The target is a DUF4329 domain-containing protein from Roseovarius.

Target sequence: MRIIAFLALLAATPSAAPAQTADEIGVARHVLSQAQARSVAENREYCGYIGYTAAGQLATTRPRRGHLNYCQPSWPEGLRVVASWHTHGAYDDNAWSEVPTVNDIRADKGEGINGYVGTPAGRLWFLDTRRMEVRQLCSPGCIPADPRHVMGAEGPIARAYTLRELMRREAAQFP

Starting nanobody binder, numbered sequentially: DVQLQASGGGSVQAGGSLRLSCVASQNISLFDVLGWYRQVPGSQRERVALIQFDIIEYAGSVEGRFTISRDNAKNSIYLQMNNLKPEDSAVYYCRAFNGYSYWGQGTQVTVSS

Here is the predicted structure of the unmutated complex.
């Protein structure tokens, strides 16, 4: 979960997030896989950014250790940021952590980037802010999973959600 | 870790008004959904109103009479209850959701005929 951080930006025009690339996906899967063990063991979100150096190389920021239910990374200097990433902590049968939240994708949209979310089951999600959709890039176990995860604990989980479908799913958890 | 404190309940005659408040211990912008519920003893809690970003929804029984609102600067949500009826008598609870669900302590509303 991420707080929308409104930096006091000079009147920059909003721009669409850059198009996703296969190299970007590989970097996201790697950084999330490396953060997952600590995220699960500590039951805390970890987060950061993915971007290009001046030399055109993909790089990631140092992982930020967040909280149970949110993580706010610092905006890096020297990177052209293309995406955020974060983990959703450990499995908890009282939590709805296997799908990105509406706030997750809204935060990335507000920063003009896309996002990646790793979940306790080891799902990898792409948060597409050009389309305002979230979609699974790979199924459970794609990144290391919490071994305590119970399959089906949150009911059916779709391969993708539009923003409206995601909002409806979250509202339905408030019967 | 997250605490919600509801207040503002009381006794009123039918047709009266009350304003409930709920103060969060964390920044309420962290939550995807905020809402008010009510419960009569022996029944399940029922949703009265919610705010999900810019979307507001009400239970049909209170629409037109109740108004939910938020004040991010005060980490608070509110329920303005007008034209109260005896069937509105219940314990009212606030709720916040961000993947985890958090509940406030109840505040009693009693509407006499």
């Amino acid at each position: 979960m991420r707080i929308i951080a409104f930096l006091a930006l000079l009147a920059a025009t909003p721009s669409a997030a850059p198009a996703q690339t296969a190299d970007e996906i590989g970097v996201a899967r790697h950084v999330l896989s490396q953060a997952q063990a600590r995220s699960v063991a500590e039951n805390r979100e970890y987060c950061g950014y993915i971007g290009y150096t001046a030399a055109g190389q993909l790089a990631t920021t140092r992982p930020r250790r967040g909280h149970l239910n949110y993580c706010q990374p610092s905006w890096p200097e020297g990177l052209r940021v293309v995406a955020s990433w974060h983990t959703h902590g450990a499995y908890d049968d009282n939590a709805w952590s296997e799908v990105p939240t509406v706030n997750d994708i809204r935060a990335d949209k507000g920063e003009g980037i896309n996002g990646y979310v790793g979940t306790p089951a080891g799902r990898l999600w792409f948060l597409d802010t050009r389309r305002m959709e979230v979609r699974q890039l790979c199924s459970p176990g794609c990144i290391p999973a919490d071994p305590r995860h119970v399959m089906g604990a949150e009911g059916p989980i779709a391969r993708a959600y539009t923003l409206r479908e995601l909002m409806r799913r979250e509202a339905a958890q408030f019967p | 870790d997250v605490q919600l404190q509801a207040s503002g309940g009381g006794s009123v005659q039918a047709g009266g008004s009350l304003r409930l408040s709920c103060v969060a211990s964390q920044n309420i912008s962290l939550f995807d959904v905020l809402g008010w519920y009510r419960q009569v003893p022996g029944s399940q809690r029922e949703r009265v109103a919610l705010i999900q970003f810019d979307i507001i929804e009400y239970a049909g029984s209170v629409e037109g009479r109740f108004t939910i609102s938020r004040d991010n600067a005060k980490n608070s949500i509110y329920l303005q209850m007008n034209n109260l009826k005896p069937e509105d008598s219940a314990v009212y609870y606030c709720r916040a959701f961000n993947g985890y669900s958090y509940w406030g302590q109840g505040t009693q509303v009693t509407v006499s005929s």

All structures and binding effects here are model predictions, and experiments might show otherwise.

## Mutant 1

L34A in the binder's CDR1 with Y100F in CDR3 outperforms the starting design in silico and becomes the reference. Without its hydroxyl, F100 loses the hydrogen bond to target D92, but keeps packing on L68, D92 and A95 and adds N69. A34 grazes target F174, where leucine had no steady contact. These small shifts do not clearly explain the gain.

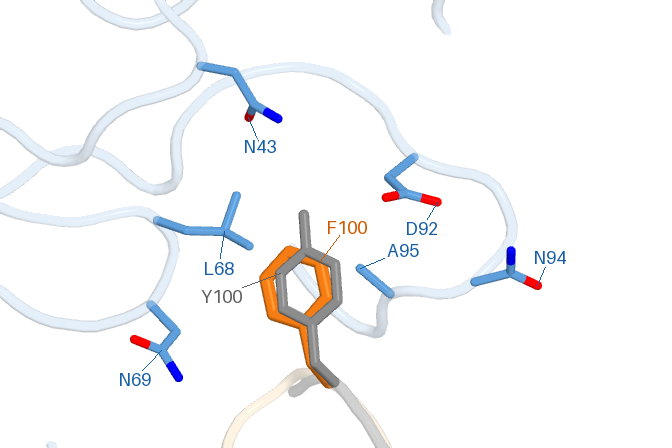
Y100F near target L68, N69, D92 and A95, with the old side chain gray, the new one orange and target residues blue. Each close-up shows one of several predicted models, with close polar atoms joined by dashes; some don't hold up in repeat predictions, and the text doesn't count them.

## Mutant 2

Computed binding drops sharply with L50N and F53V in CDR2 plus F97Q in CDR3, so the reference stands. Q97 hydrogen-bonds to target Q173 but gives up the ring's packing on W96 and E170. V53 trades target V102 for M167, while N50 still touches F174. Losing nonpolar surface plausibly costs more than new polar contacts return.

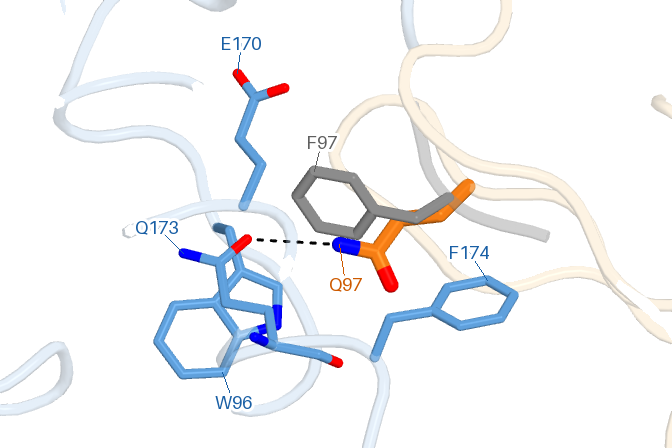
F97Q beside target W96, E170, Q173 and F174.

## Mutant 3

D32Y in CDR1 with L50Y is predicted to be severely damaging and is dropped. No reliable pose emerges. In the reference, D32 hydrogen-bonds to the backbone of target V102 and N103, and L50 rests on F174. Tyrosine may be too bulky at either site.

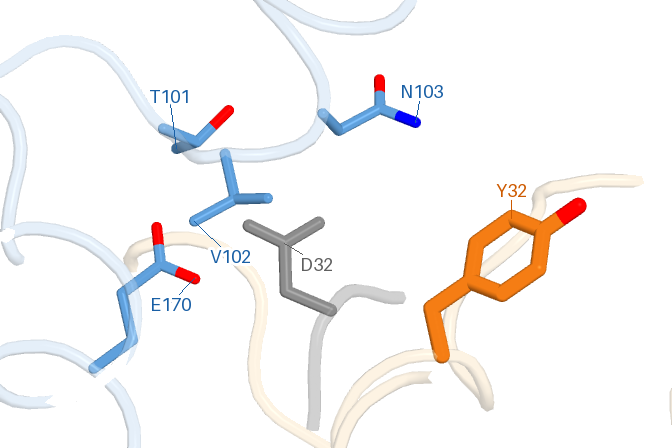
D32Y, overlaid on the reference pose, near target T101, V102, N103 and E170.

## Mutant 4

With S29G in CDR1 and Q52R in CDR2, the binder badly underperforms the reference in silico. Its placement is uncertain. S29 only brushed target N103, whereas Q52 packed on M167 and hydrogen-bonded to its backbone, making the glutamine the likelier loss.

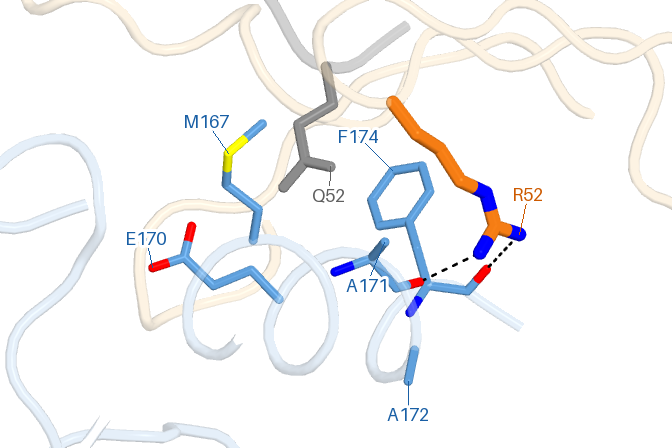
Q52R near target M167, E170, A171 and F174.

## Mutant 5

Combining Q26K in CDR1, Q52N, and F97W and Y102F in CDR3 sends computed binding far down, and none is kept. The model finds no convincing complex. Q26 and Y102 both hydrogen-bonded to target N69, and phenylalanine lacks the hydroxyl for that. The shorter N52 may also fall short of target M167.

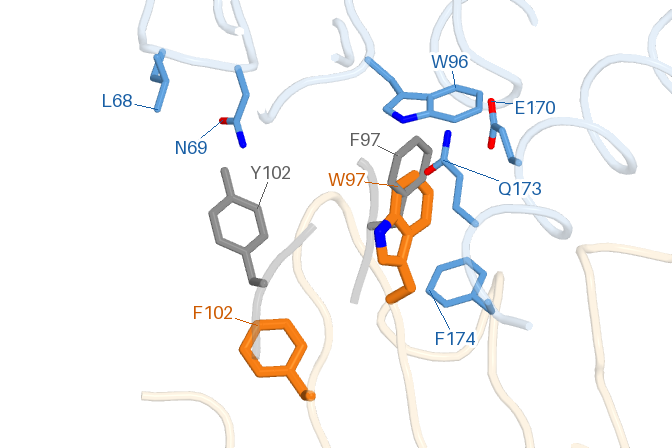
F97W and Y102F with target N69, W96, E170 and F174.

## Mutant 6

The set D32G, F97S, F100Y and Y102Q underperforms in silico, leaving the reference unchanged. G32 and Q102 make no lasting target contacts, and S97 retains only F174. The restored Y100 does not recover its hydrogen bond to target D92. The interface seems to have thinned in several places at once.

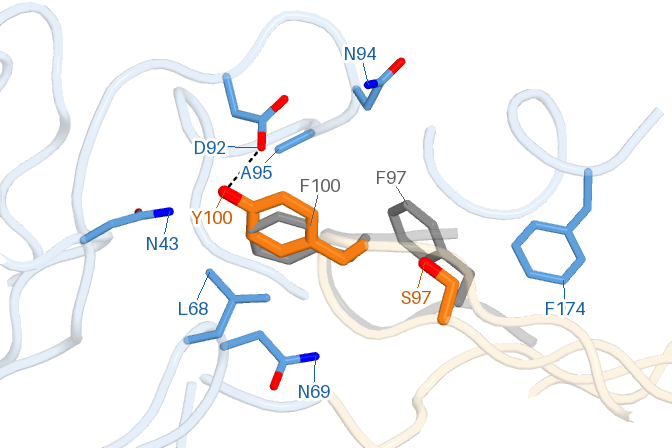
F100Y and F97S with target L68, N69, A95 and F174.

## Mutant 7

S29L, A34W, L50Y and F97R are predicted to be highly damaging together and are discarded. No dependable pose is available to explain why. Binder positions 34, 50 and 97 all adjoined target F174, so larger or charged replacements may crowd that ring.

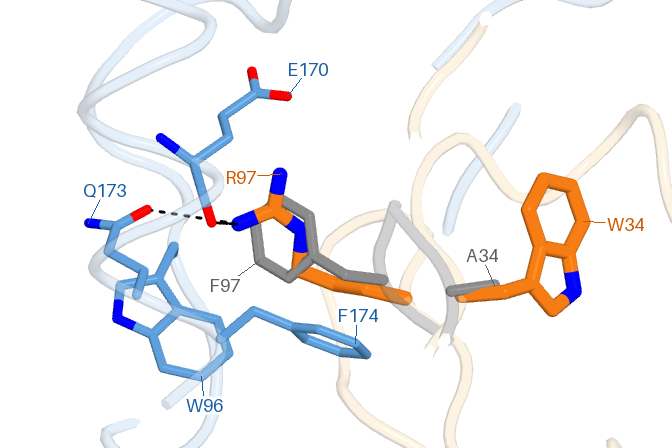
F97R and A34W near target W96, E170, Q173 and F174.

## Mutant 8

For L30M and D32L, both in CDR1, computed binding falls far below the reference. The binding mode is unresolved. L30 packed on target Y70, which methionine might also manage. Leucine, however, resembles aspartate in shape but cannot accept side-chain hydrogen bonds from the backbone of target V102 and N103.

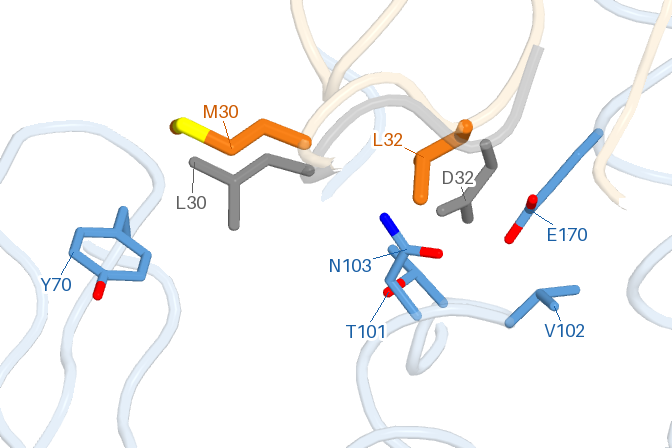
D32L and L30M with target Y70, V102, N103 and E170.

## Mutant 9

The mutant carrying L50I, F97M and F100M underperforms by a wide margin in silico and is set aside. It yields no trustworthy pose. All the replacements are hydrophobic, so shape may matter too, perhaps especially the flat F97 ring that lay against target W96 and F174.

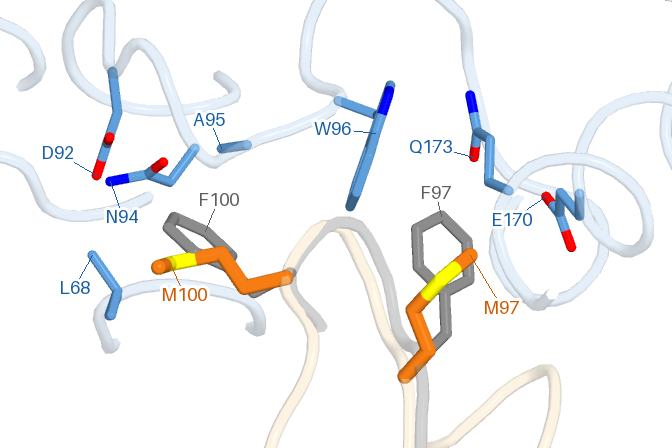
F100M and F97M near target L68, A95, W96 and E170.

## Mutant 10

L30A, L50G, F97S and the CDR3 mutation S101R lower computed binding steeply, and the reference holds. The complex is not reliably placed. The first three remove side chains that packed on target Y70, F174 and W96, a plausible cause. S101 only grazed target W96, and the arginine's effect is unknown.

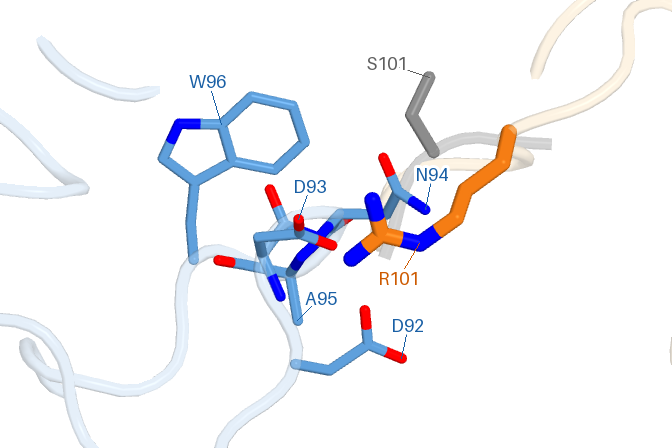
S101R, overlaid on the reference pose, near target D92, N94, A95 and W96.

## Mutant 11

Pairing Q52K with A96L in CDR3 is predicted to be very damaging, so neither is retained. The pose is again uncertain. Lysine may not reproduce the glutamine's fit against target M167, and leucine adds bulk where alanine just reached target F174.

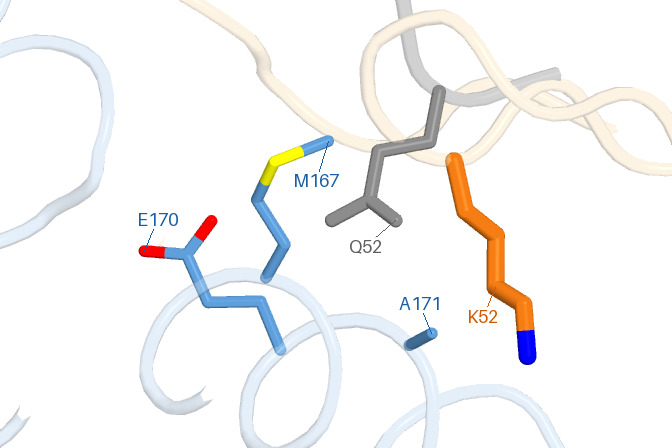
Q52K, overlaid on the reference pose, near target M167, E170 and A171.

## Mutant 12

With D32R, L50A, F100L and Y102L, computed binding goes down heavily, and the reference stays. R32 loses the backbone hydrogen bonds to target V102 and N103 and sits near R106, which probably repels it. L100 keeps only target L68 and A95, and L102 cannot hydrogen-bond to N69. A50 still contacts target F174.

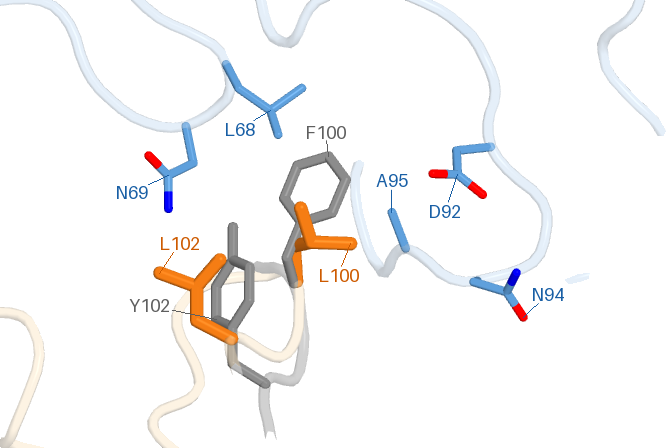
F100L and Y102L beside target L68, N69, D92 and A95.

## Mutant 13

A96V, F100G and Y102F, all in CDR3, greatly underperform in silico and are not adopted. No clear pose results. Glycine removes the ring that covered target L68 and A95, and F102 lacks the hydroxyl that bonded to N69. Either loss could loosen the loop.

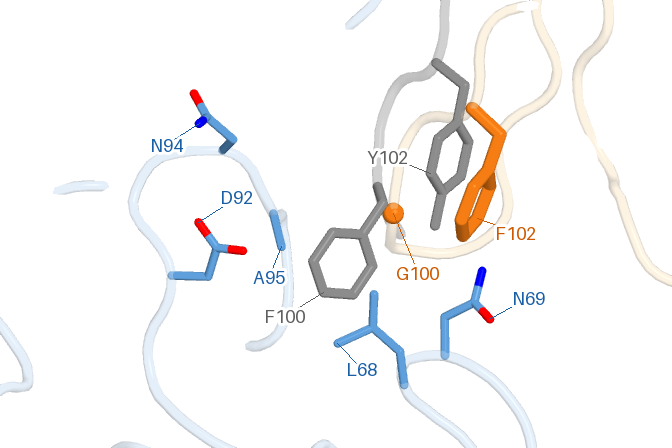
F100G and Y102F near target L68, N69, D92 and A95.

## Mutant 14

The combination of D32W, A34W and R95M in CDR3 is predicted to be strongly damaging and goes no further. W32 packs on target T101 and N103 and hydrogen-bonds to E170, but loses the backbone hydrogen bonds. W34 finds no steady partner. M95 still packs on target F174 yet gives up the hydrogen bond to the Q173 backbone. Added bulk apparently does not replace these polar anchors.

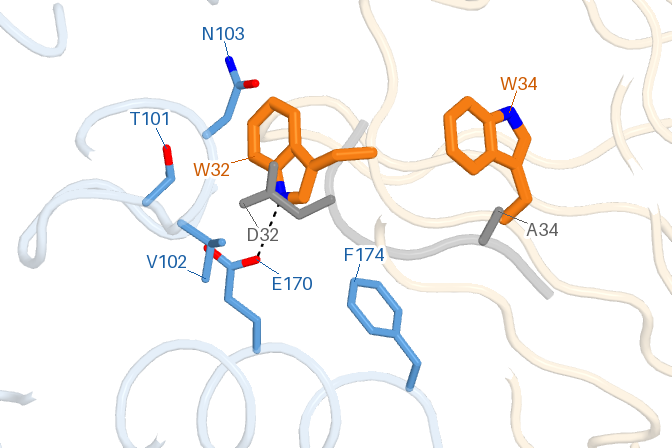
D32W and A34W with target T101, N103, E170 and F174.

## Mutant 15

D32E, G99R in CDR3 and F100H are predicted to be advantageous and form the new reference. E32 keeps the backbone hydrogen bonds to target V102 and N103, and its longer side chain adds bonds to T101 and N103, although like-charged E170 remains close.

R99 preserves glycine's backbone pairing with target W96. It also forms a salt bridge with E45, hydrogen-bonds to S97 and the backbones of L68 and H88, and packs on H88, W96, S97 and T101. H100 still covers target L68, D92 and A95. The arginine's network is a likely contributor, though it is not tested alone.

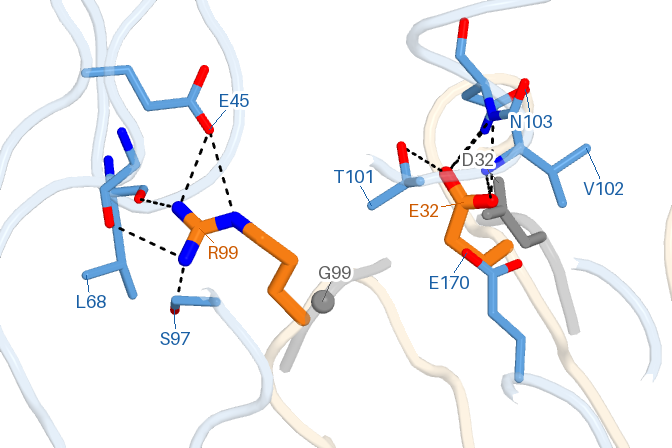
G99R and D32E among target E45, H88, S97, T101 and N103.

## Mutant 16

Computed binding goes up with F53M and I56G in CDR2 plus R95K and S101K, and all are carried forward. Flexible M53 spans target V102, R106 and M167, where F53 in the reference packed only on R106. K101 newly packs on target W96 and Q173 and hydrogen-bonds to Q173. K95 preserves the arginine's contacts, and position 56 stays off the target. The added contacts may outweigh the lost hydrogen bond between binder Y37 and the target F174 backbone.

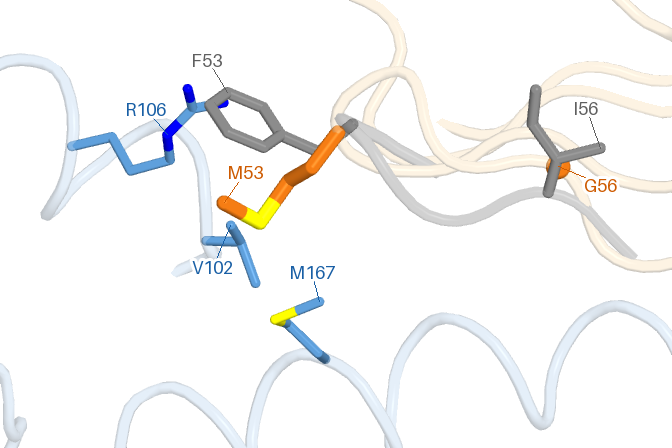
F53M and I56G with target V102, R106 and M167.

## What the predictions favor

Mutant 16 is the best design, far outperforming the start in silico with a confidently modelled interface. It carries D32E, L34A, F53M, I56G, R95K, G99R, Y100H and S101K.

Final sequence: DVQLQASGGGSVQAGGSLRLSCVASQNISLFEVAGWYRQVPGSQRERVALIQMDIGEYAGSVEGRFTISRDNAKNSIYLQMNNLKPEDSAVYYCKAFNRHKYWGQGTQVTVSS

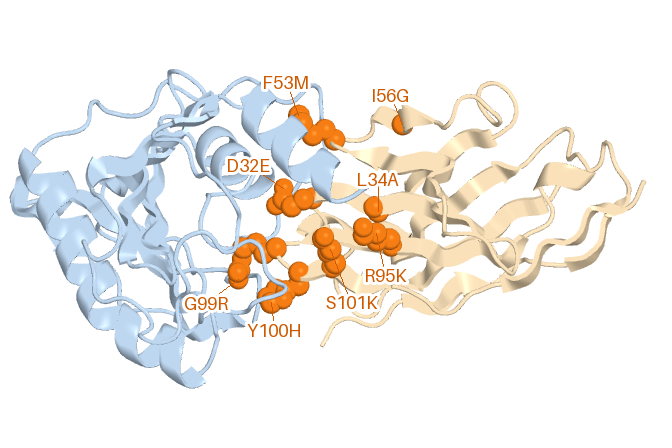
The final complex, with the target pale blue, the binder pale orange and side chains that differ from the start as orange spheres.

Mutations always come in groups here, so preferences at single positions are inferences. The predictions favor surrounding target F174 with binder V33, L50 and F97, supported by framework Y37 and R47. Small residues appear to suit neighboring binder positions 34 and 96.

Polar anchors complete the interface. The binder's position 32 favors a carboxylate facing the backbone of target V102 and N103, and position 99 an arginine reaching E45. Binder Q52 holds the target M167 backbone, a basic residue at 95 holds the Q173 backbone, and Q26 and Y102 bond to N69. The best design also has a ring at 100 over target L68 and A95, methionine at 53 across V102, R106 and M167, and lysine at 101 beside W96 and Q173.

The changes to avoid are those recurring in mutants with lower computed binding: replacing binder L50, Q52, F97 or Y102, removing the acid at 32, putting tryptophan at 34, or giving up the ring at 100.